Editing an antibody Fv against a mycobacterial ricin B lectin domain

The target was a ricin B lectin domain-containing protein from Mycobacteriaceae: MSVTVPAGIQEHTRVVRLQGGGLRFLDVVDGRIVTRPFGAVDAQHWRIVDIGGGLCVVEQVSSGRLLDTTGNRAVIRPRRDDDSQRWRLEDLGGGFVTLEQVSSGRFLEAGVDGDFPVVTRPPGDNEQTWRLGDP

The starting Fv, with its heavy (HC) and light (LC) chains each numbered sequentially: VH: QVQLKESGPGLVAPSQSLSITCTVSGFSLTSYLVNWVRQPPGKGLEWLGMILRKDYKYYNSALKSRLSISKDNSKSQVFLKMNSLHTDDTARYYCARGLGDEAAYWGQGTTLTVSS VL: DIQMTQSPASLSASVGETVTITCRASGNILNYLAWYQQKQGKSPQLLVYYADKLADGVPSRFSGSGSGTQYSLKINSLQPEDFGSYYCQHDVITPYTFGGGTKLEIK

Modelled complex:
């Protein structure tokens, strides 16, 4: 379903790093979304585009692709007009946010072991909080 | 005018529990996080934990088993509870608004003495 | 956990002198470093955030610097109101540890 931007709402963009637990940042390796330690690379830069109503799309700056999922696994994909690429950003204060996928109602979550995969899961605890930081 | 004010029992016996209330004004707890920090007499500052919007909480790992932070947004109050008190929990307890790039506002602190 | 080692623990100086206080972190804190001043009997007050940004109302004689694991607070031309204790704190990951403090005393 397409969402029309209401009158008086401006599109707003912000480029950030998304810090998960363990001082690790949202990143992509071989097309898969993971967290990795801090790196001075555009792969860890994400553009959050405010589309109104507390919703956003999340674009990886280096690829121009959007945060999406296959099943519960986070991936990047070319832009498409689909709720799988729309996220409810909730501001928790101090630069902390949650990201709830509109299509699933599940929250973006940092994996804590293995290759540190990023997934979506039902609302839980602090592995679903991300801190917005300067690129 | 942003203000935070701590209130607590002053004196508590060892092994009992502490409850300190931080009452805030000039801002909404639905918009800002609040930290708890303590300072033993003559010593440095120790971060205890924080509560974000939507009640996400973080605790100092050394104290996590004894701490609980909660809030009531409608009363503009944040609560610090600590169980199993020891004499070395004697300190001035502060609540403070915000992190890093926000203006940091601190309460005046309230003193807790843990003594038999 | 990231530990902050602050030095010196105490420092004596005269009005008009320039002093420097340092903090070392046990891991990279990515400039998430604040400096606080605490006068005796008062609450801490923010001086510097994000390593080198002055908080509102803080005189320009204060400056922060550093990156990675090593950070400094410099106070140029000390004034009588600058004496007290100073603390660094990182806020890169929880727990947000403070340095041990520096007591700055009038000589």
């Amino acid at each position: 379903m397409s969402v029309t931007v209401p009158a008086g709402i401006q599109e707003h963009t912000r480029v950030v790093r998304l810090q998960g637990g363990g001082l690790r940042f949202l990143d992509v390796v071989d097309g898969r979304i993971v967290t990795r330690p801090f790196g001075a690379v555009d792969a860890q830069h994400w553009r959050i585009v405010d589309i109104g109503g507390g919703l956003c799309v999340v674009e990886q700056v280096s690829s121009g692709r959007l945060l999406d999922t296959t099943g519960n696994r986070a991936v990047i994909r070319p832009r498409r007009d689909d709720d799988s690429q729309r996220w409810r950003l909730e501001d928790l204060g101090g630069g902390f946010v949650t990201l709830e996928q509109v299509s699933s109602g599940r929250f973006l979550e940092a994996g804590v072991d293995g290759d540190f995969p990023v997934v979506t899961r039902p609302p839980g605890d602090n592995e679903q909080t991300w801190r917005l930081g300067d690129p | 005018q942003v203000q935070l004010k701590e209130s607590g029992p002053g004196l508590v016996a060892p092994s009992q529990s502490l409850s300190i209330t931080c009452t805030v004004s000039g801002f909404s707890l639905t918009s800002y996080l609040v930290n708890w920090v303590r300072q033993p007499p003559g010593k440095g500052l120790e971060w205890l934990g924080m509560i974000l919007r939507k009640d996400y909480k973080y605790y100092n790992s050394a104290l996590k088993s004894r701490l609980s932070i909660s809030k009531d947004n409608s009363k503009s109050q944040v609560f610090l509870k600590m169980n199993s008190l020891h004499t070395d929990d004697t300190a001035r307890y502060y609540c403070a608004r915000g992190l890093g790039d926000e203006a940091a506002y601190w309460g005046q602190g309230t003193t807790l003495t843990v003594s038999s | 956990d990231i530990q902050m080692t602050q030095s010196p623990a105490s420092l004596s100086a005269s009005v008009g002198e320039t002093v420097t206080i340092t903090c070392r972190a046990s891991g990279n804190i990515l400039n998430y470093l604040a400096w606080y001043q605490q006068k005796q009997g008062k609450s801490p007050q923010l001086l510097v955030y994000y390593a080198d940004k002055l908080a509102d109302g803080v005189p320009s004689r204060f400056s922060g610097s550093g990156s990675g694991t090593q950070y400094s607070l410099k106070i140029n031309s000390l004034q009588p109101e600058d004496f007290g204790s100073y603390y660094c704190q990182h806020d890169v990951i929880t727990p947000y540890t403070f340095g041990g403090g520096t007591k700055l005393e009038i000589k």

All structures and effects on binding were computed predictions, not measurements.

1. The first variant changed Y to V at HC position 56 (CDR-H2) and E to D at HC position 102 (CDR-H3). Y56 lay against target L92, T98 and T129; E102 grazed target G94. The pair was expected to weaken binding greatly. V56 only brushed the surface, D102 made no lasting contact, and HC Y58 lost its hydrogen bond to target T129. Valine was probably too short to replace the ring.

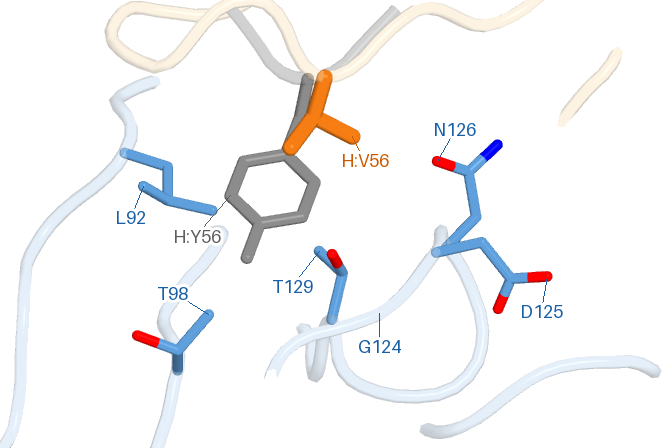
HC Y to V at position 56 near target L92, T98 and T129, with the old side chain gray, the new orange and target residues blue. Throughout, dashed lines are the polar contacts of just the one model drawn; the discussion ignores those that don't recur across predictions.

2. Next came L to R at HC position 33 (CDR-H1) and D to Y at LC position 91 (CDR-L3). L33 skimmed target G93 and G94, while D91 held target R131 through a salt bridge and a backbone hydrogen bond. This variant was predicted to be a far weaker binder than the running best. No reliable complex emerged, but tyrosine could not have supplied the charge that paired with R131.

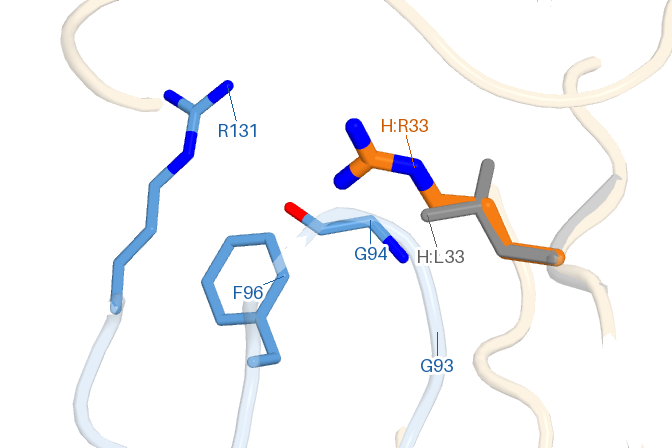
HC L to R at position 33, overlaid on the earlier design's pose, near target G93, G94 and F96.

3. Two HC edits fell in CDR-H1: S to H at position 31 and L to K at position 33. Both old residues lightly touched target G93, and L33 also G94. For binding, the pair was computed to be highly detrimental. The docking was uncertain. Like arginine before it, lysine may have suited this uncharged glycine turn poorly.

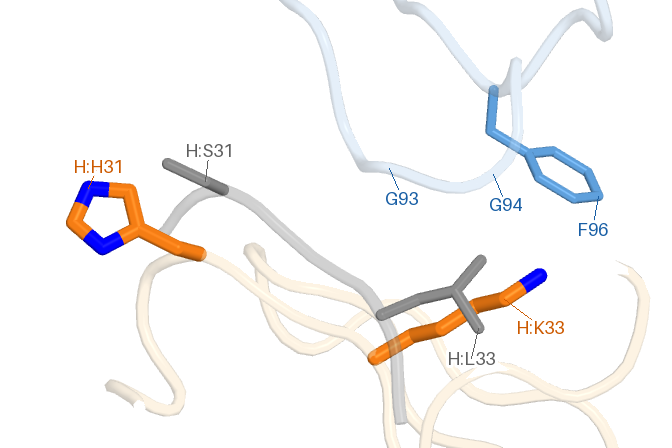
HC S to H at position 31 and L to K at position 33, near target G93, G94 and F96.

4. This variant carried Y to K at HC position 58 and V to E at LC position 92. Y58 rested on target N126 and hydrogen-bonded to T129; the V92 backbone bonded to target Q19. The edits made predicted binding much weaker. The Fv could not be placed with confidence, so losing the ring and adding charges remained only possible causes.

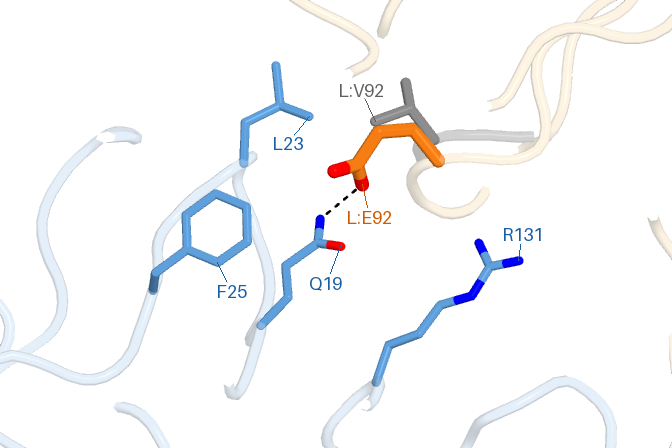
LC V to E at position 92, near target Q19, L23 and R131.

5. In LC CDR-L3, D to E at position 91 accompanied I to R at position 93. D91 paired with target R131, and I93 leaned on target L23. The edits rendered the modelled binder far less potent. R93 kept L23 and added packing and a hydrogen bond at the target G22 backbone. E91 retained its backbone bond but lost the salt bridge, suggesting that side-chain length mattered alongside charge.

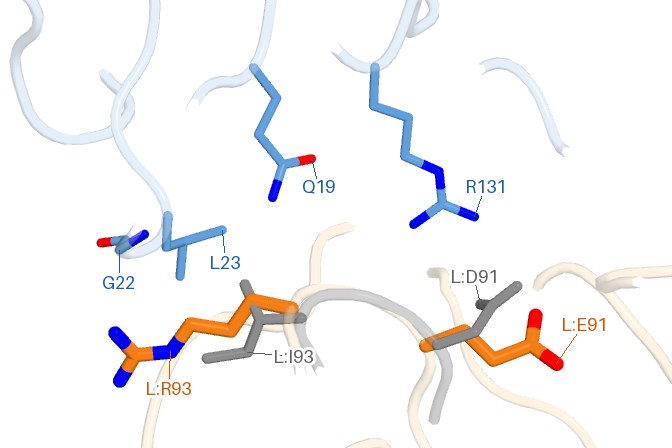
LC D to E at position 91 and I to R at position 93, near target G22, L23 and R131.

6. Two LC edits followed: L to Y at position 30 (CDR-L1) and Y to R at position 96 (CDR-L3). L30 nestled against target F25 and F38; Y96 grazed target F96 and R131. Together they were expected to weaken binding sharply. No dependable pose was found. Tyrosine may have crowded the phenylalanines, or arginine may have repelled R131.

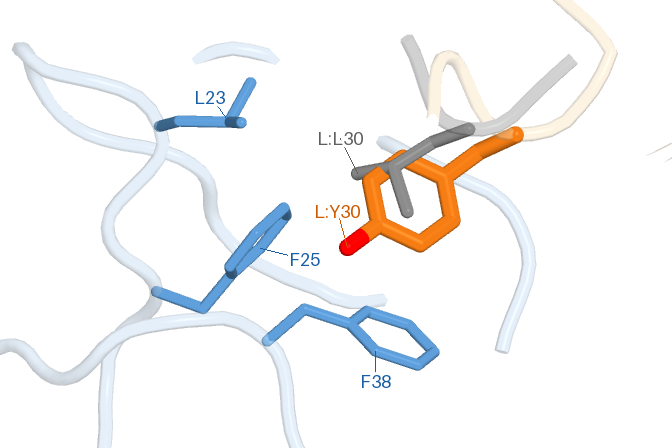
LC L to Y at position 30, near target L23, F25 and F38.

7. Here the edits were K to L at HC position 54 and V to L at LC position 92. K54 lay along target E90 and L92, and the V92 backbone bonded to target Q19. The variant was predicted to bind far more weakly than the running best. Its placement was unreliable, though removing a positive charge beside E90 was a plausible cost.

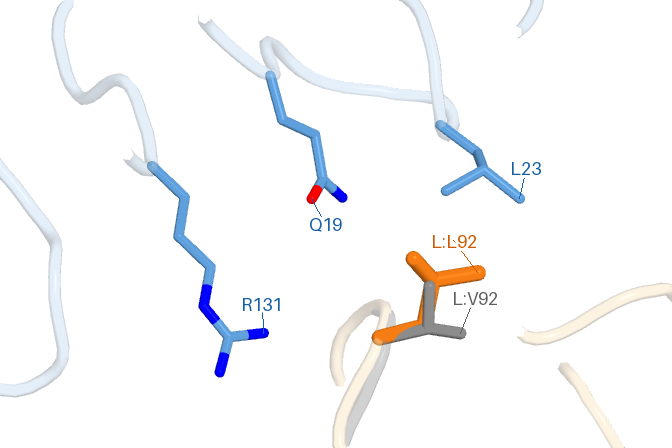
LC V to L at position 92, overlaid on the earlier design's pose, near target Q19, L23 and R131.

8. This variant combined A to L at HC position 104 (CDR-H3) with I to T at LC position 93. A104 had no persistent target contact, while I93 touched target L23. For binding, the pair was computed to be beneficial, and it became the running best. T93 still met L23 and L104 stayed off the target, so the contacts did not explain the gain.

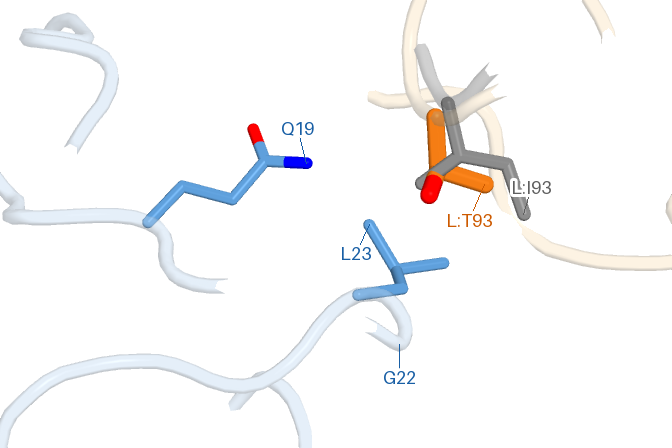
LC I to T at position 93, near target Q19, G22 and L23.

9. Next, L to Q at HC position 99 (CDR-H3) joined L to Y at LC position 30. L99 brushed target G94, F96 and R131; L30 sat against target F25 and F38. The edits made predicted binding much weaker. Q99 fell out of contact, and Y30 traded F25 for target L23, although HC E102 gained a hydrogen bond to the target G94 backbone. The ring probably fitted leucine's niche poorly.

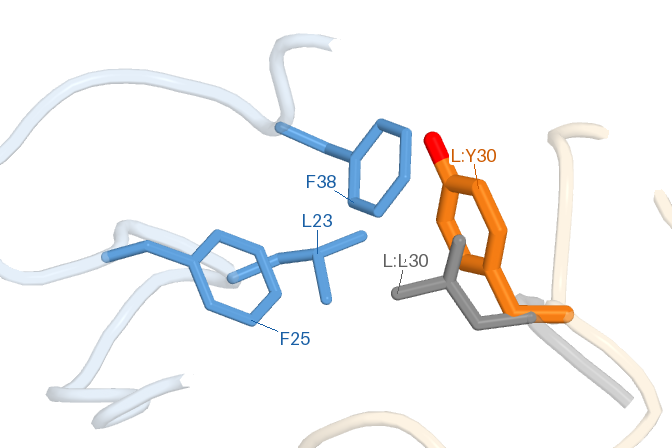
LC L to Y at position 30, beside target L23, F25 and F38.

10. The edits were M to V at HC position 50 (CDR-H2) and Y to F at LC position 32 (CDR-L1). M50 reached target F96, and Y32 lay against target R131. They rendered the modelled binder much less potent. F32 kept its contact, but V50 no longer reached F96. Methionine's length probably mattered, though the missing tyrosine hydroxyl could also have contributed.

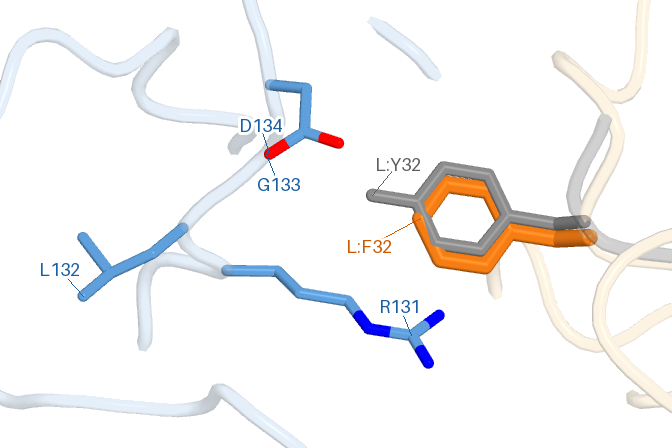
LC Y to F at position 32, near target R131, G133 and D134.

11. In HC CDR-H2, Y to W at position 56 came with Y to E at position 58. Y56 covered target L92, T98 and T129; Y58 engaged target N126 and T129. The pair was expected to weaken binding greatly. W56 spread further, onto target G124, D125, N126 and Q128, but E58 merely grazed N126 and lost the T129 hydrogen bond. Wider coverage apparently could not replace Y58, or tryptophan itself fitted badly.

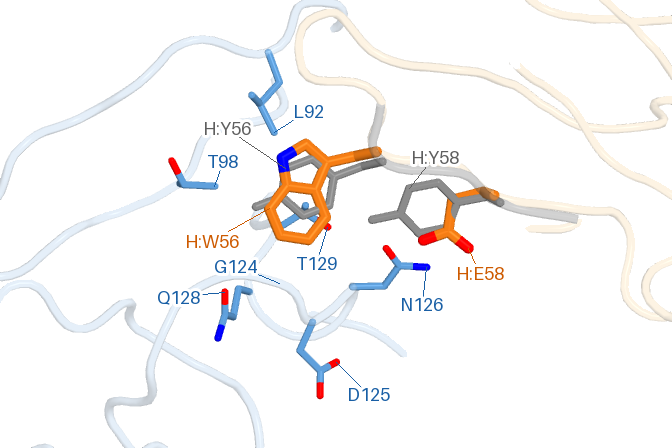
HC Y to W at position 56 and Y to E at position 58, near target L92, T98, N126 and T129.

12. This variant made Y to F at HC position 56 and A to P at HC position 103 (CDR-H3). Y56 rested on target L92, T98 and T129; A103 lacked stable contacts. It was predicted to be a stronger binder than the running best and replaced it. F56 kept those partners and added target D125 and N126, while LC V92 slipped off target L23. The ring may have settled better without its hydroxyl, or P103, still off the target, may have stiffened its loop.

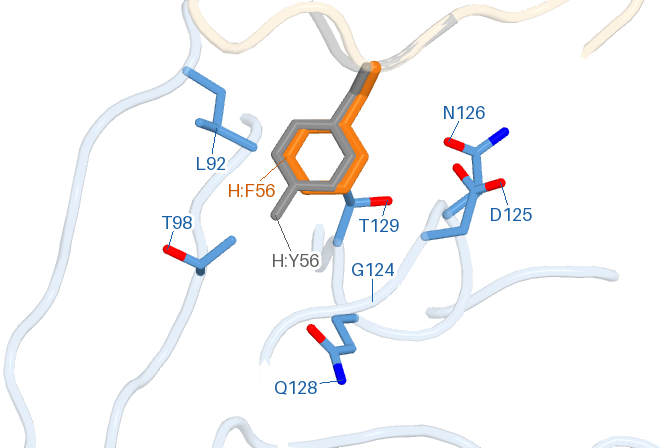
HC Y to F at position 56, near target L92, T98, D125, N126 and T129.

13. Then came R to V at HC position 53 (CDR-H2) and Y to N at LC position 50 (CDR-L2). R53 touched target D91 and L92, with a salt bridge to D91 and hydrogen bonds to both backbones. Y50 hydrogen-bonded to target D134. For binding, the pair was computed to be beneficial, and both edits were carried forward. V53 kept only the packing and backbone bond with L92, N50 lost contact, and LC V92 regained target L23. The lost polar links were apparently dispensable, though the gain had no clear explanation.

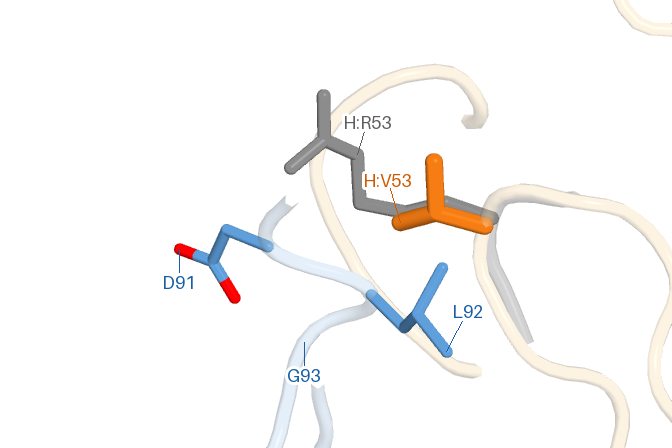
HC R to V at position 53, near target D91, L92 and G93.

14. The HC received K to G at position 54 and G to S at position 100. K54 touched target L92 and by now formed a salt bridge with target E90; G100 grazed target R131. The edits made predicted binding weaker. G54 only skimmed L92 and S100 lost contact. HC F56 picked up target N126, but HC L99 left R131 and HC E102 lost its bond to target G94. Losing the salt bridge and disturbing CDR-H3 probably both counted.

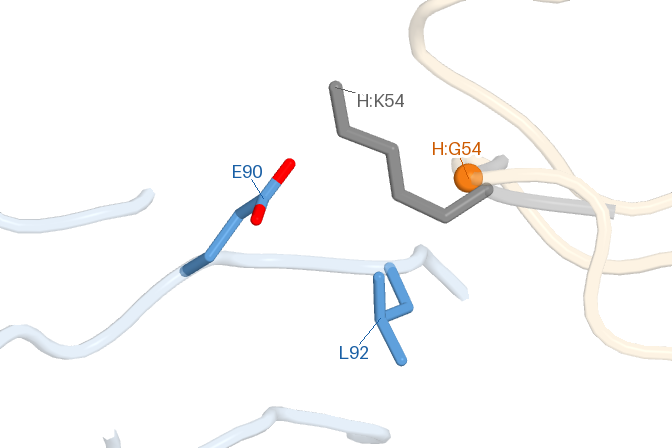
HC K to G at position 54, near target E90 and L92.

15. This variant paired L to I at HC position 52 with L to W at LC position 30. L52 lay on target L92 and F96, and L30 on target F25 and F38. The edits rendered the modelled binder far less potent. I52 kept both partners, yet HC V53 lost its backbone bond to target L92 and HC L33 left target G93. W30, like tyrosine, exchanged F25 for target L23. Isoleucine's branching may have shifted CDR-H2, while tryptophan was probably too bulky.

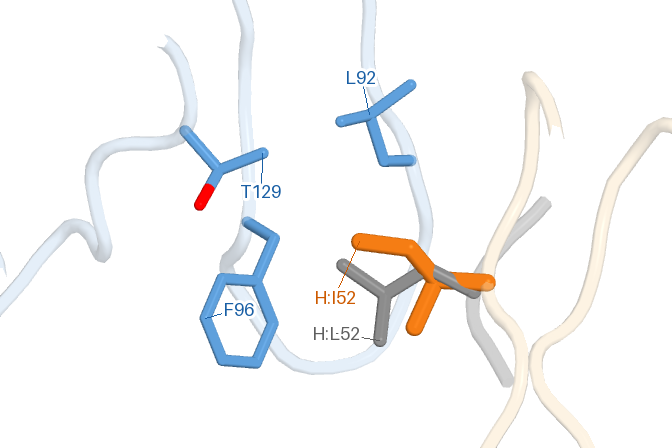
HC L to I at position 52, near target L92, F96 and T129.

16. In the HC, K to G at position 54 returned alongside F to Y at position 56. K54 engaged target E90 and L92; F56 covered target L92, T98, D125 and T129. The pair was expected to weaken binding. G54 again gave up the salt bridge and Y56 lost D125, although HC Y58 gained a bond to the target N126 backbone. Two setbacks with glycine suggested that lysine mattered, though neither isolated it.

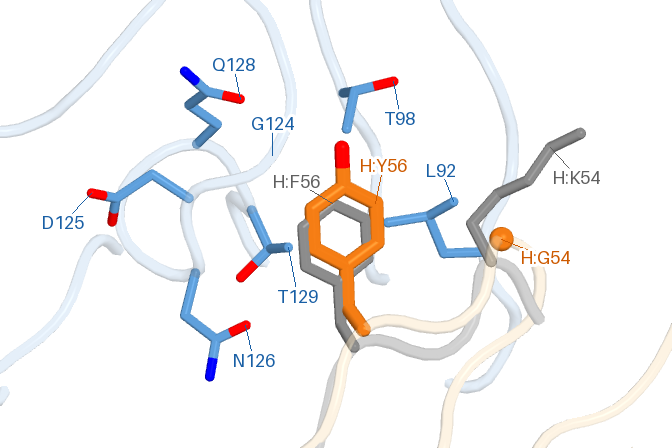
HC K to G at position 54 and F to Y at position 56, near target E90, L92, T98 and D125.

17. The edits were L to G at HC position 99 and L to P at LC position 30. L99 now pressed on target G94 and R131, and L30 on target F25 and F38. The variant was predicted to be a far weaker binder than the running best. G99 only brushed G94 and P30 kept only F38. New contacts from HC L33 to target F96 and HC F56 to target N126 apparently could not offset the lost leucine packing.

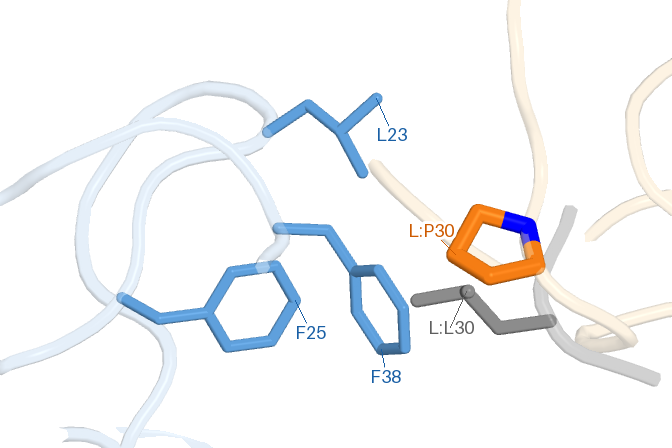
LC L to P at position 30, near target L23, F25 and F38.

The best design overall was variant 13, which accumulated HC V53, F56, P103 and L104 with LC N50 and T93. It was predicted to bind far better than the start, with a confidently modelled interface.

Its sequence was: VH: QVQLKESGPGLVAPSQSLSITCTVSGFSLTSYLVNWVRQPPGKGLEWLGMILVKDFKYYNSALKSRLSISKDNSKSQVFLKMNSLHTDDTARYYCARGLGDEPLYWGQGTTLTVSS VL: DIQMTQSPASLSASVGETVTITCRASGNILNYLAWYQQKQGKSPQLLVYNADKLADGVPSRFSGSGSGTQYSLKINSLQPEDFGSYYCQHDVTTPYTFGGGTKLEIK

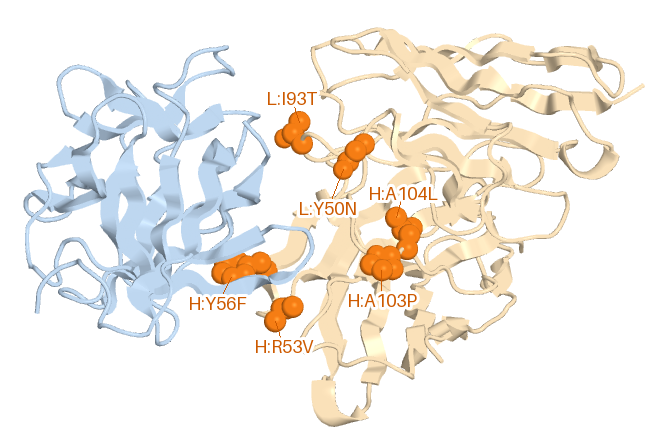
The final complex, with the target pale blue, the binder pale orange and side chains differing from the start as orange spheres.

Because edits always came in pairs, each positional preference remained an inference. The predictions favored nonpolar cover for the target's strand residues L92, F96 and T98: long M50, L52 and aromatic F56 on the HC. Around these, they favored HC V53 for its backbone bond to target L92, a positive HC K54 beside target E90, and HC Y58 bonded to target T129. Target R131 was best served by the short acid LC D91, flanked by LC Y32 and HC L99. Target F25 and F38 preferred leucine at LC position 30, while modest LC V92 and T93 suited target L23.

The predictions argued against positive charge at HC position 33, either charge at HC position 58, shortened side chains at HC positions 50, 54, 56 and 99, aromatics or proline at LC position 30, and even glutamate at LC position 91. The salt bridge to target D91 and the hydrogen bond to target D134 appeared expendable.